Side-chain substitutions in a minibinder against CheW

The starting design was a 92-residue minibinder that laid five β-strands against its target, the chemotaxis protein CheW from Hyphomicrobiales. All structures and binding effects described here were predicted by computation, and none was measured.

Target sequence: MSETAQYLTLGLDGETFGISIRNVREILDMKPISRLPHAPHFLLGMIDVRGSGYPIVDLRLKLDLPSVPATEATRIIILDVPVGNRLVGVGFVADCVFEVTDIDESTVEPVPEVGGRWTSDYISGIGRKGDRFVVLFDLAKLMAHTRLPVATDHGGHAPAAA

Starting design: MRRPKYSARELDRALRRVVRENPEYEAESEPLPHGSRLWRIRRPASGVEMFPNLGDDGEALILVQGPERARREFVRKLERALGRRIEPYLLR

The predicted pose of the binder on its target:
């Protein structure tokens, strides 16, 4: 009970991933993305959501998975992501969104070092929901070496102008 | 194009009213770093759970999951307390 946390679960390439609900700001249908010149291949561009601009990361491309066309299930998940010493609004494209589920964090296992599909560079661990596994993202690690377009962050530190 | 229909403060007040008027709901909330507030509201008997994340942009993510009837019931109660329609994100 005291070690249970809530995760939004999402699909990528037939696998189930989890992101802490604390970081989720919005879930959107796929929408046109304004491309950015000279961006890394996984950075699709920017979208405007009610006057705020968000950089959009294709999670498949970020994880070195083949890109796929968007479907009716494709979602953009707007998150507060740790980047350096601040939180930045970032959108992640996922194949689909499933549900919010409880994960007992005391049972989370490390990512297998050998033979696994996923690396500890992006993954905090493997959680369980019943008989199914949920690959838990480490958002800070996922974005650790990524330069994102400057966004306004009012966390009381040196914010960058967008 | 969506337009803000209410402030985070108005939504917070409405959520508190719903919880107060419906003791079968169990509720907790916590502040988040950028001044927003994450709620968890659930009704154990029906299995419905709600995760309102109250942003400062005039509209919040209102994530509602559980059985369809229970989801609709919560939405209706919140709309009545708020005096306006909402557009929740609905999950099974």
């Amino acid at each position: 009970m005291s070690e249970t946390a809530q995760y939004l679960t999402l699909g990528l390439d037939g696998e189930t991933f989890g992101i802490s609900i604390r970081n989720v700001r919005e879930i959107l249908d796929m929408k046109p993305i304004s491309r950015l010149p000279h961006a890394p291949h996984f950075l699709l561009g920017m979208i405007d959501v009610r006057g705020s601009g968000y950089p959009i990361v294709d999670l498949r491309l970020k994880l070195d998975l083949p890109s796929v066309p968007a479907t009716e299930a494709t979602r953009i998940i707007i998150l507060d992501v740790p980047v350096g010493n601040r939180l930045v609004g970032v959108g992640f494209v996922a194949d689909c969104v499933f549900e919010v589920t409880d994960i007992d964090e005391s049972t989370v296992e490390p990512v297998p070092e050998v033979g696994g599909r996923w690396t500890s560079d992006y993954i905090s661990g493997i959680g369980r929901k019943g008989d199914r596994f949920v690959v838990l993202f480490d958002l800070a690690k996922l974005m650790a070496h990524t330069r994102l377009p400057v966004a306004t962050d009012h966390g009381g530190h040196a914010p960058a102008a967008a | 194009m969506r337009r803000p229909k209410y402030s985070a403060r108005e939504l917070d007040r409405a959520l508190r009213r719903v919880v107060r008027e419906n003791p079968e709901y169990e509720a907790e909330s916590e502040p988040l770093p950028h001044g927003s507030r994450l709620w968890r509201i659930r009704r154990p008997a029906s299995g419905v759970e709600m995760f309102p994340n109250l942003g400062d942009d005039g509209e919040a993510l209102i994530l509602v999951q559980g059985p369809e009837r229970a989801r609709r019931e919560f939405v209706r109660k919140l709309e009545r307390a708020l005096g306006r329609r909402i557009e929740p994100y609905l999950l099974r």

On the binder's first two strands, Glu30 formed a salt bridge with CheW's Arg22, and Arg40 formed one with CheW's Asp102. In the middle strands, Phe51, Leu63 and Gln65 gathered around the target's Val100, while Asn53 and Gln65 hydrogen-bonded to target backbone. On the fifth strand, Tyr89 lay against the target's Ile27.

In the first round, Y89R greatly weakened predicted binding. The tyrosine had both rested on CheW's Ile27 and hydrogen-bonded to its Arg75, and with arginine there the binder could not be placed reliably. Exchanging an aromatic ring for a positive charge beside Arg75 probably cost packing and added repulsion.

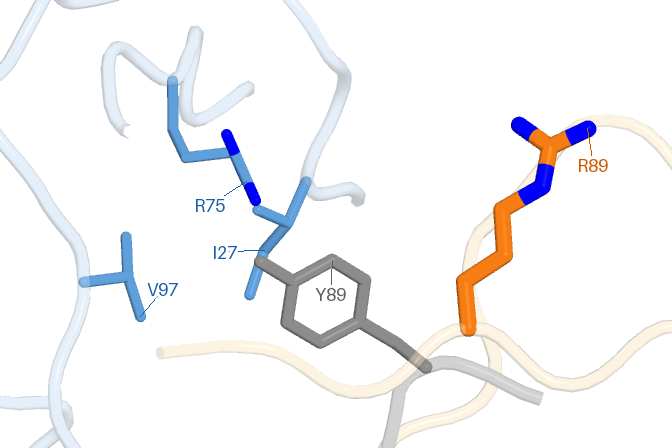
Y89R laid onto the earlier pose, with the old side chain in gray, the new one in orange and target residues Ile27, Arg75 and Val97 in blue. These views use one predicted model apiece and draw its polar contacts as dashes; the text counts only contacts that most of the models share.

For R2L+E30Q+F51V, computed affinity fell far below that of the starting design, and no dependable binding mode emerged. The binder's Arg2 had made no lasting contact, but glutamine would give up the salt bridge to CheW's Arg22, and valine lacks the ring that covered CheW's Gln6 and Val100. Either loss could have been responsible.

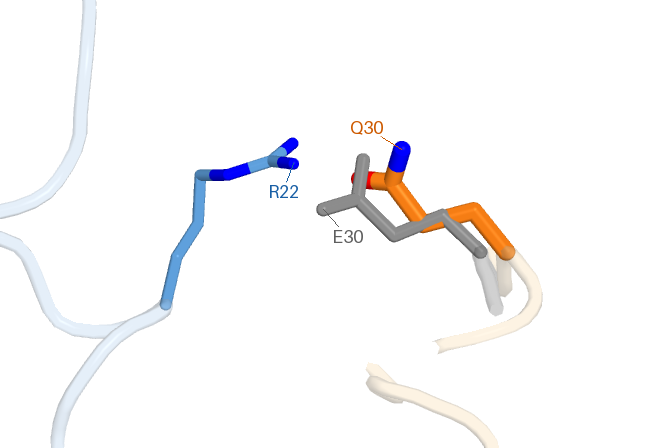
E30Q laid onto the earlier pose, beside target Arg22.

The affinity of R40H+Y89I+R92K was estimated to be far lower than that of the starting design, with the docking left uncertain. The binder's Arg92 had no stable partner. Histidine, short and mostly neutral, was unlikely to keep the bridge to CheW's Asp102, and isoleucine could not hydrogen-bond to CheW's Arg75, though these effects were not separated.

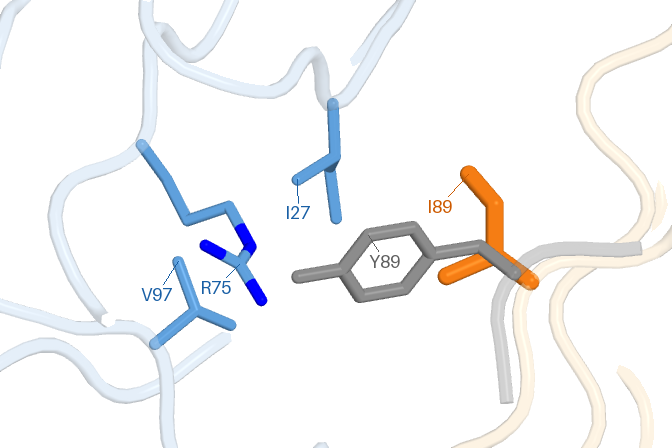
Y89I with target Ile27, Arg75 and Val97.

Adding H34G+S36R was predicted to make binding tighter. The binder's His34 had only grazed CheW's Arg25 and Asp80, and glycine made no lasting contact. Unlike the serine, Arg36 reached the target, lying against Arg25 despite their like charges. Elsewhere, the binder's Leu61 picked up target Val24 and Leu63 left Val100. The longer side chain may have helped, but neither substitution was tried alone. This became the best design so far.

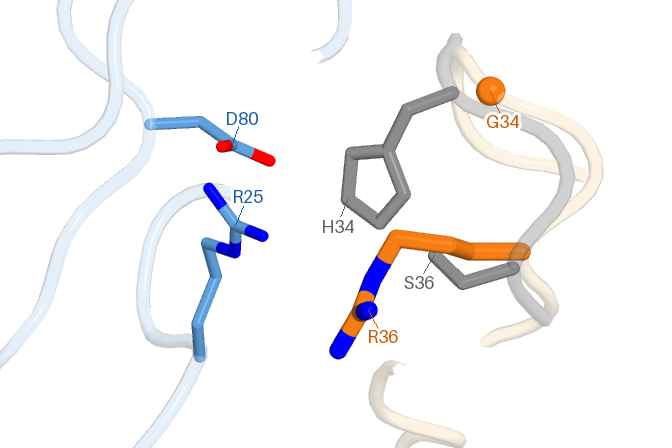
S36R and H34G with target Arg25 and Asp80.

After L15V, modelled binding appeared essentially unchanged. Neither leucine nor valine engaged CheW from this position in the binder's first helix. Contacts elsewhere were traded, with Arg36 gaining a salt bridge to target Asp80 and Phe51 leaving target Gln6, among others. The substitution was not kept in this round.

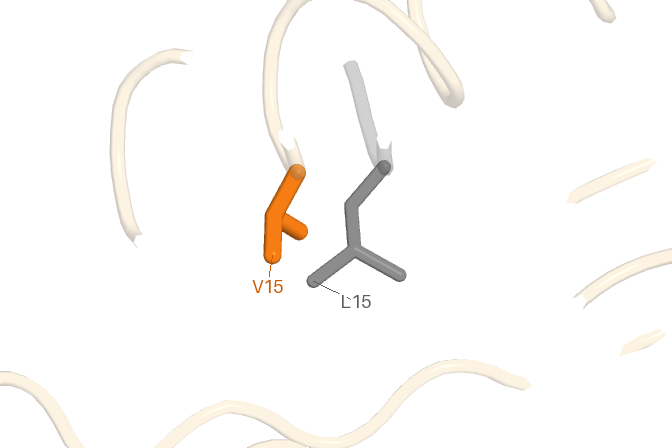
L15V, with no target residue close enough to be drawn.

Judged against the best design so far, L38R+D56P+Y89E had a much looser predicted hold, and its position on CheW was unresolved. The binder's Leu38 had leaned on target Ile21 and Arg22, where an arginine would meet a hydrophobic side chain and a like charge. Glutamate at 89 removed the ring from target Ile27, and proline may have strained the loop at 56, a position without steady contacts. Any of these could have contributed.

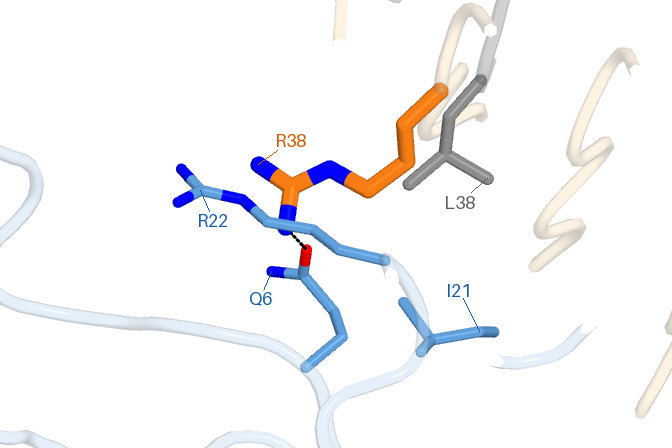
L38R with target Gln6, Ile21 and Arg22.

R2Y+L32Y+L63D sharply weakened computed binding and left no trustworthy model of the complex. The binder's Arg2 had merely brushed CheW's Arg50, whereas Leu32 had packed against its Arg22 and Leu63 against its Ile21. A carboxylate in that last, hydrophobic setting seems the likeliest problem, although a bulkier residue at 32 could also have interfered.

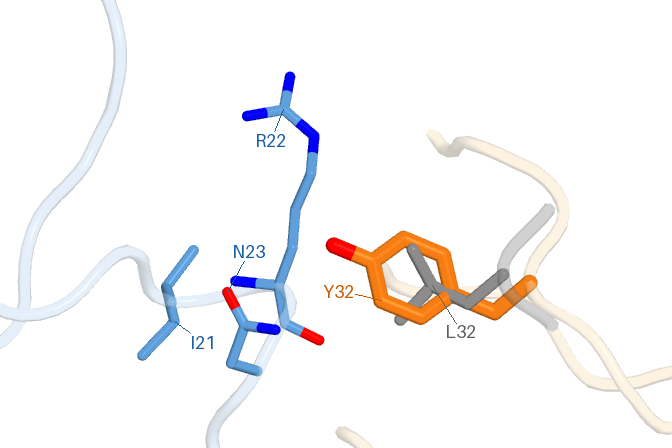
L32Y laid onto the earlier pose, with target Ile21, Arg22 and Asn23.

For P33H+L38W+D57Q, predicted affinity fell relative to the best design so far. His33 still touched CheW's Leu87, Trp38 still covered its Ile21 and Arg22, and Gln57 just reached its Gly155. The binder's Leu61 lost target Glu26, while Arg36 gained a bridge to target Asp80. These modest shifts do not clearly explain the drop.

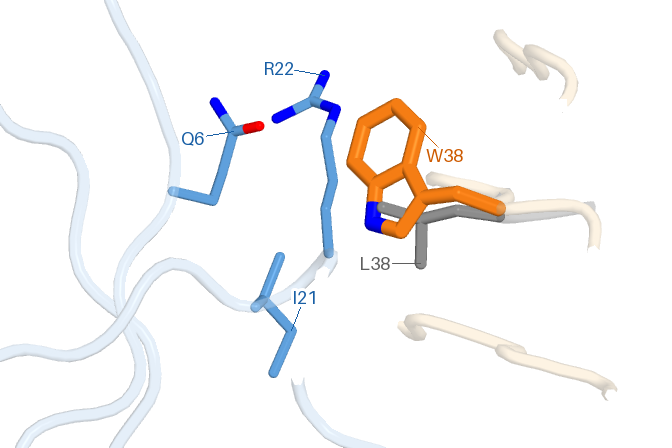
L38W with target Gln6, Ile21 and Arg22.

The affinity of E30D was estimated to be lower than that of the best design so far. Glutamate had both paired with CheW's Arg22 and packed along it. Aspartate, one methylene shorter, kept the salt bridge but lost the packing, and a new hydrogen bond from the binder's Pro31 backbone to Arg22 apparently did not compensate. Charge alone seemed insufficient here.

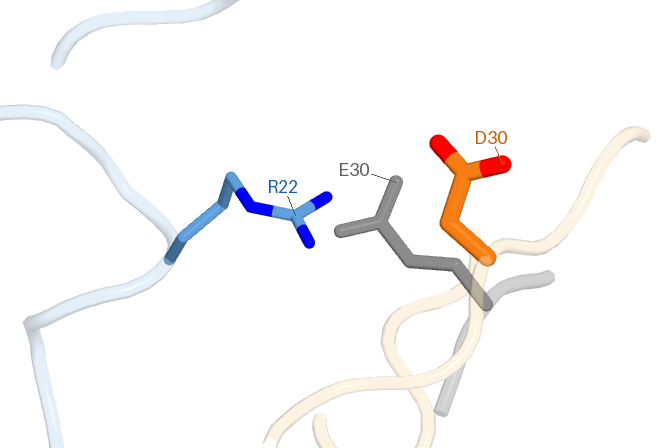
E30D beside target Arg22.

Adding R40I+L63Y was predicted to make binding far weaker, with no well-defined placement. Isoleucine could not replace the salt bridge from the binder's Arg40 to CheW's Asp102, and tyrosine may have been too large for the space Leu63 occupied against CheW's Ile21. Their separate costs are unknown.

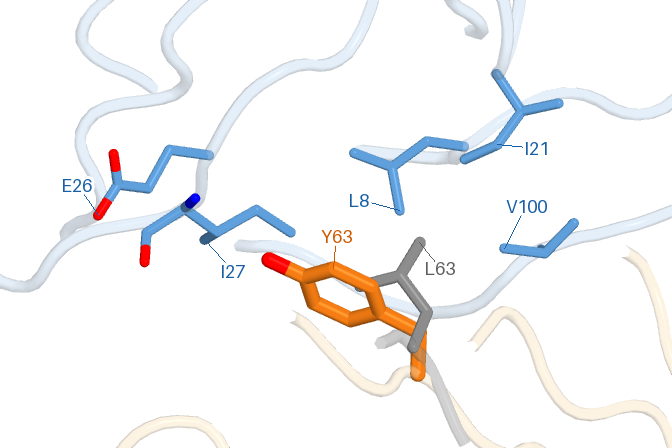
L63Y laid onto the earlier pose, with target Leu8, Ile21, Glu26, Ile27 and Val100.

After L15V+G34H+F74I, modelled binding appeared improved. The restored His34 rested on CheW's Leu87, which the binder's Pro33 released, while helix positions 15 and 74 stayed out of contact. The binder's Arg3 gained a salt bridge to target Glu26 and packing on Arg50, and its Asn53 bonded to the target's Ile21 backbone, though Leu38 and Phe51 each lost some packing. L15V alone had made little difference, which points toward the other substitutions or the combination. All three were carried forward.

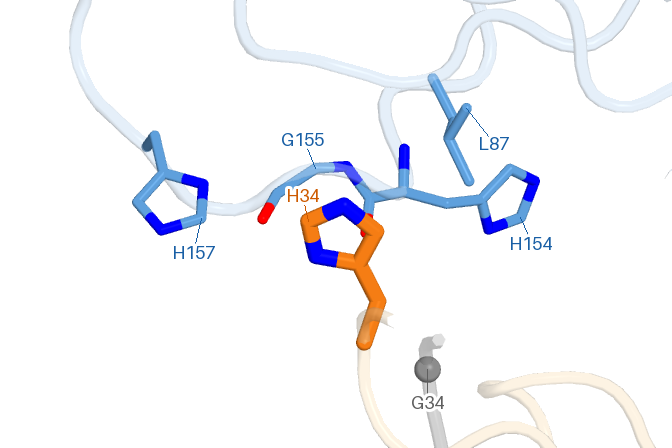
G34H with target Leu87, His154, Gly155 and His157.

Against this new best design, the predicted hold of R36K was looser. Arg36 had by now been hydrogen-bonding to the backbone of CheW's Arg22 and pairing with its Asp80, and lysine kept neither contact. Since the charge was conserved, the reach and multiple hydrogen-bond donors of the guanidinium group probably mattered.

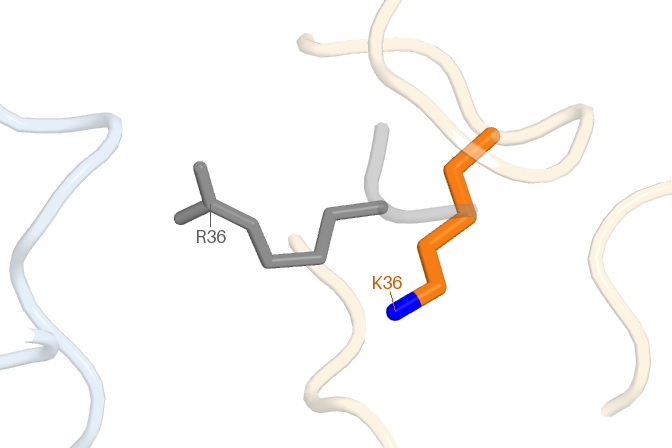
R36K with the old binder laid onto the new pose and no target residue close enough to be drawn.

L32F+R36H greatly weakened predicted binding, and the binder found no convincing seat. Histidine was probably too short to reproduce the arginine's contacts, consistent with the lysine result. Phenylalanine may also have crowded CheW's Arg22, where Leu32 had rested.

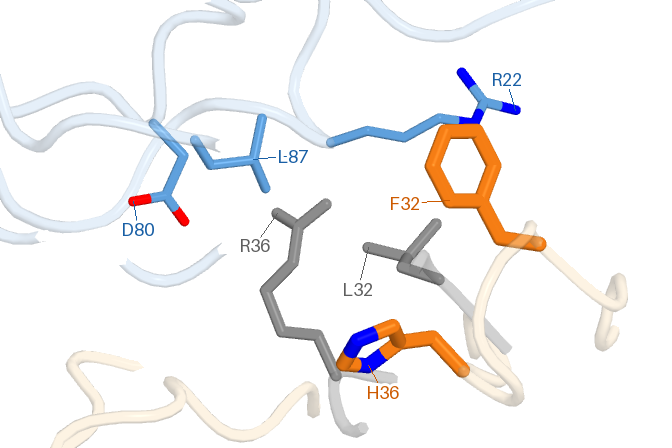
L32F and R36H laid onto the earlier pose, with target Arg22, Asp80 and Leu87.

For E30M+E59I, computed affinity fell steeply from the best design so far, and the complex could not be modelled with confidence. The binder's Glu30 had paired with CheW's Arg22, and Glu59 with its Arg50. Hydrophobic replacements presumably deprived both arginines of these charged partners.

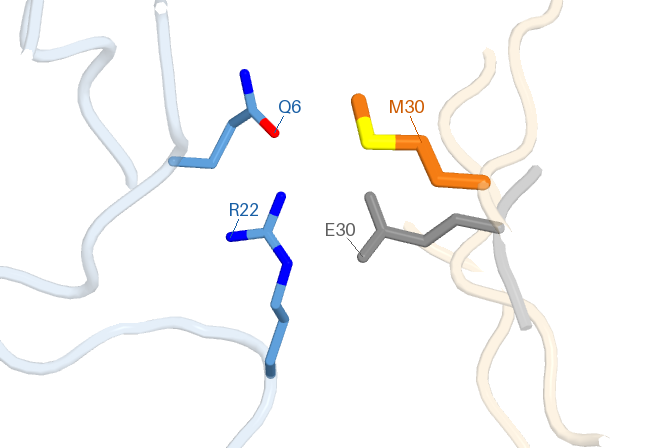
E30M laid onto the earlier pose, with target Gln6 and Arg22.

The affinity of P52I was estimated to be higher than that of the best design so far. Neither residue made steady contact with CheW, so the effect was probably indirect. Proline lacks a backbone NH and suits strands poorly, and isoleucine may have steadied the third strand between Phe51 and Asn53. Phe51 regained target Gln6, and His34 added a hydrogen bond to the target's Asn85 backbone and packing on Arg86, while Leu91 lost target Leu8. The substitution was kept.

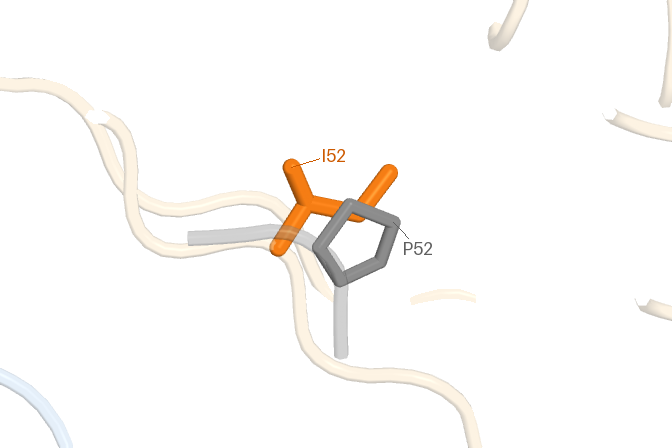
P52I, with no target residue near enough to be shown.

The best design overall carried L15V+S36R+P52I+F74I. It was predicted to bind far better than the start, with a confidently modelled interface.

Final design: MRRPKYSARELDRAVRRVVRENPEYEAESEPLPHGRRLWRIRRPASGVEMFINLGDDGEALILVQGPERARREIVRKLERALGRRIEPYLLR

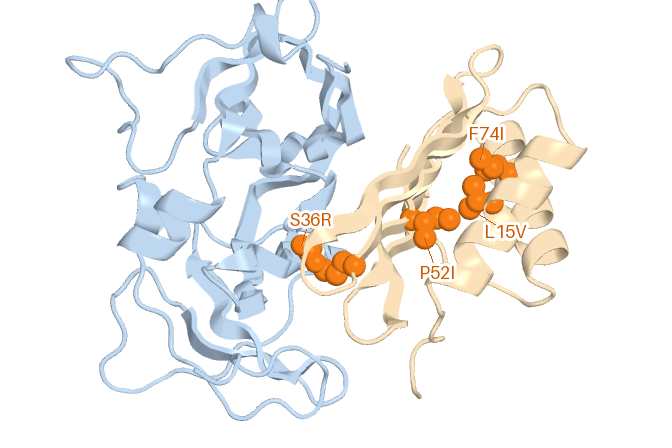
The final complex, with CheW in pale blue, the binder in pale orange and the side chains that differ from the start as orange spheres.

Taken together, the predictions favor a binder that meets CheW's charged residues with long side chains. The clearest cases are glutamate at binder position 30, against target Arg22, and arginine at 36, reaching that residue's backbone. They also favor tyrosine at 89, which serves both Ile27 and Arg75 of the target. Evidence from combined substitutions suggests keeping the binder's Arg40 and Glu59 for salt bridges, and its Leu32, Leu38, Phe51 and Leu63 for the surface around target Ile21, Arg22 and Val100. Asn53 and Gln65 supplied hydrogen bonds to target backbone but were never varied, and isoleucine is preferred over proline at 52. The changes to avoid are shortening or neutralizing the charged contacts and putting charge or extra bulk into the hydrophobic ones.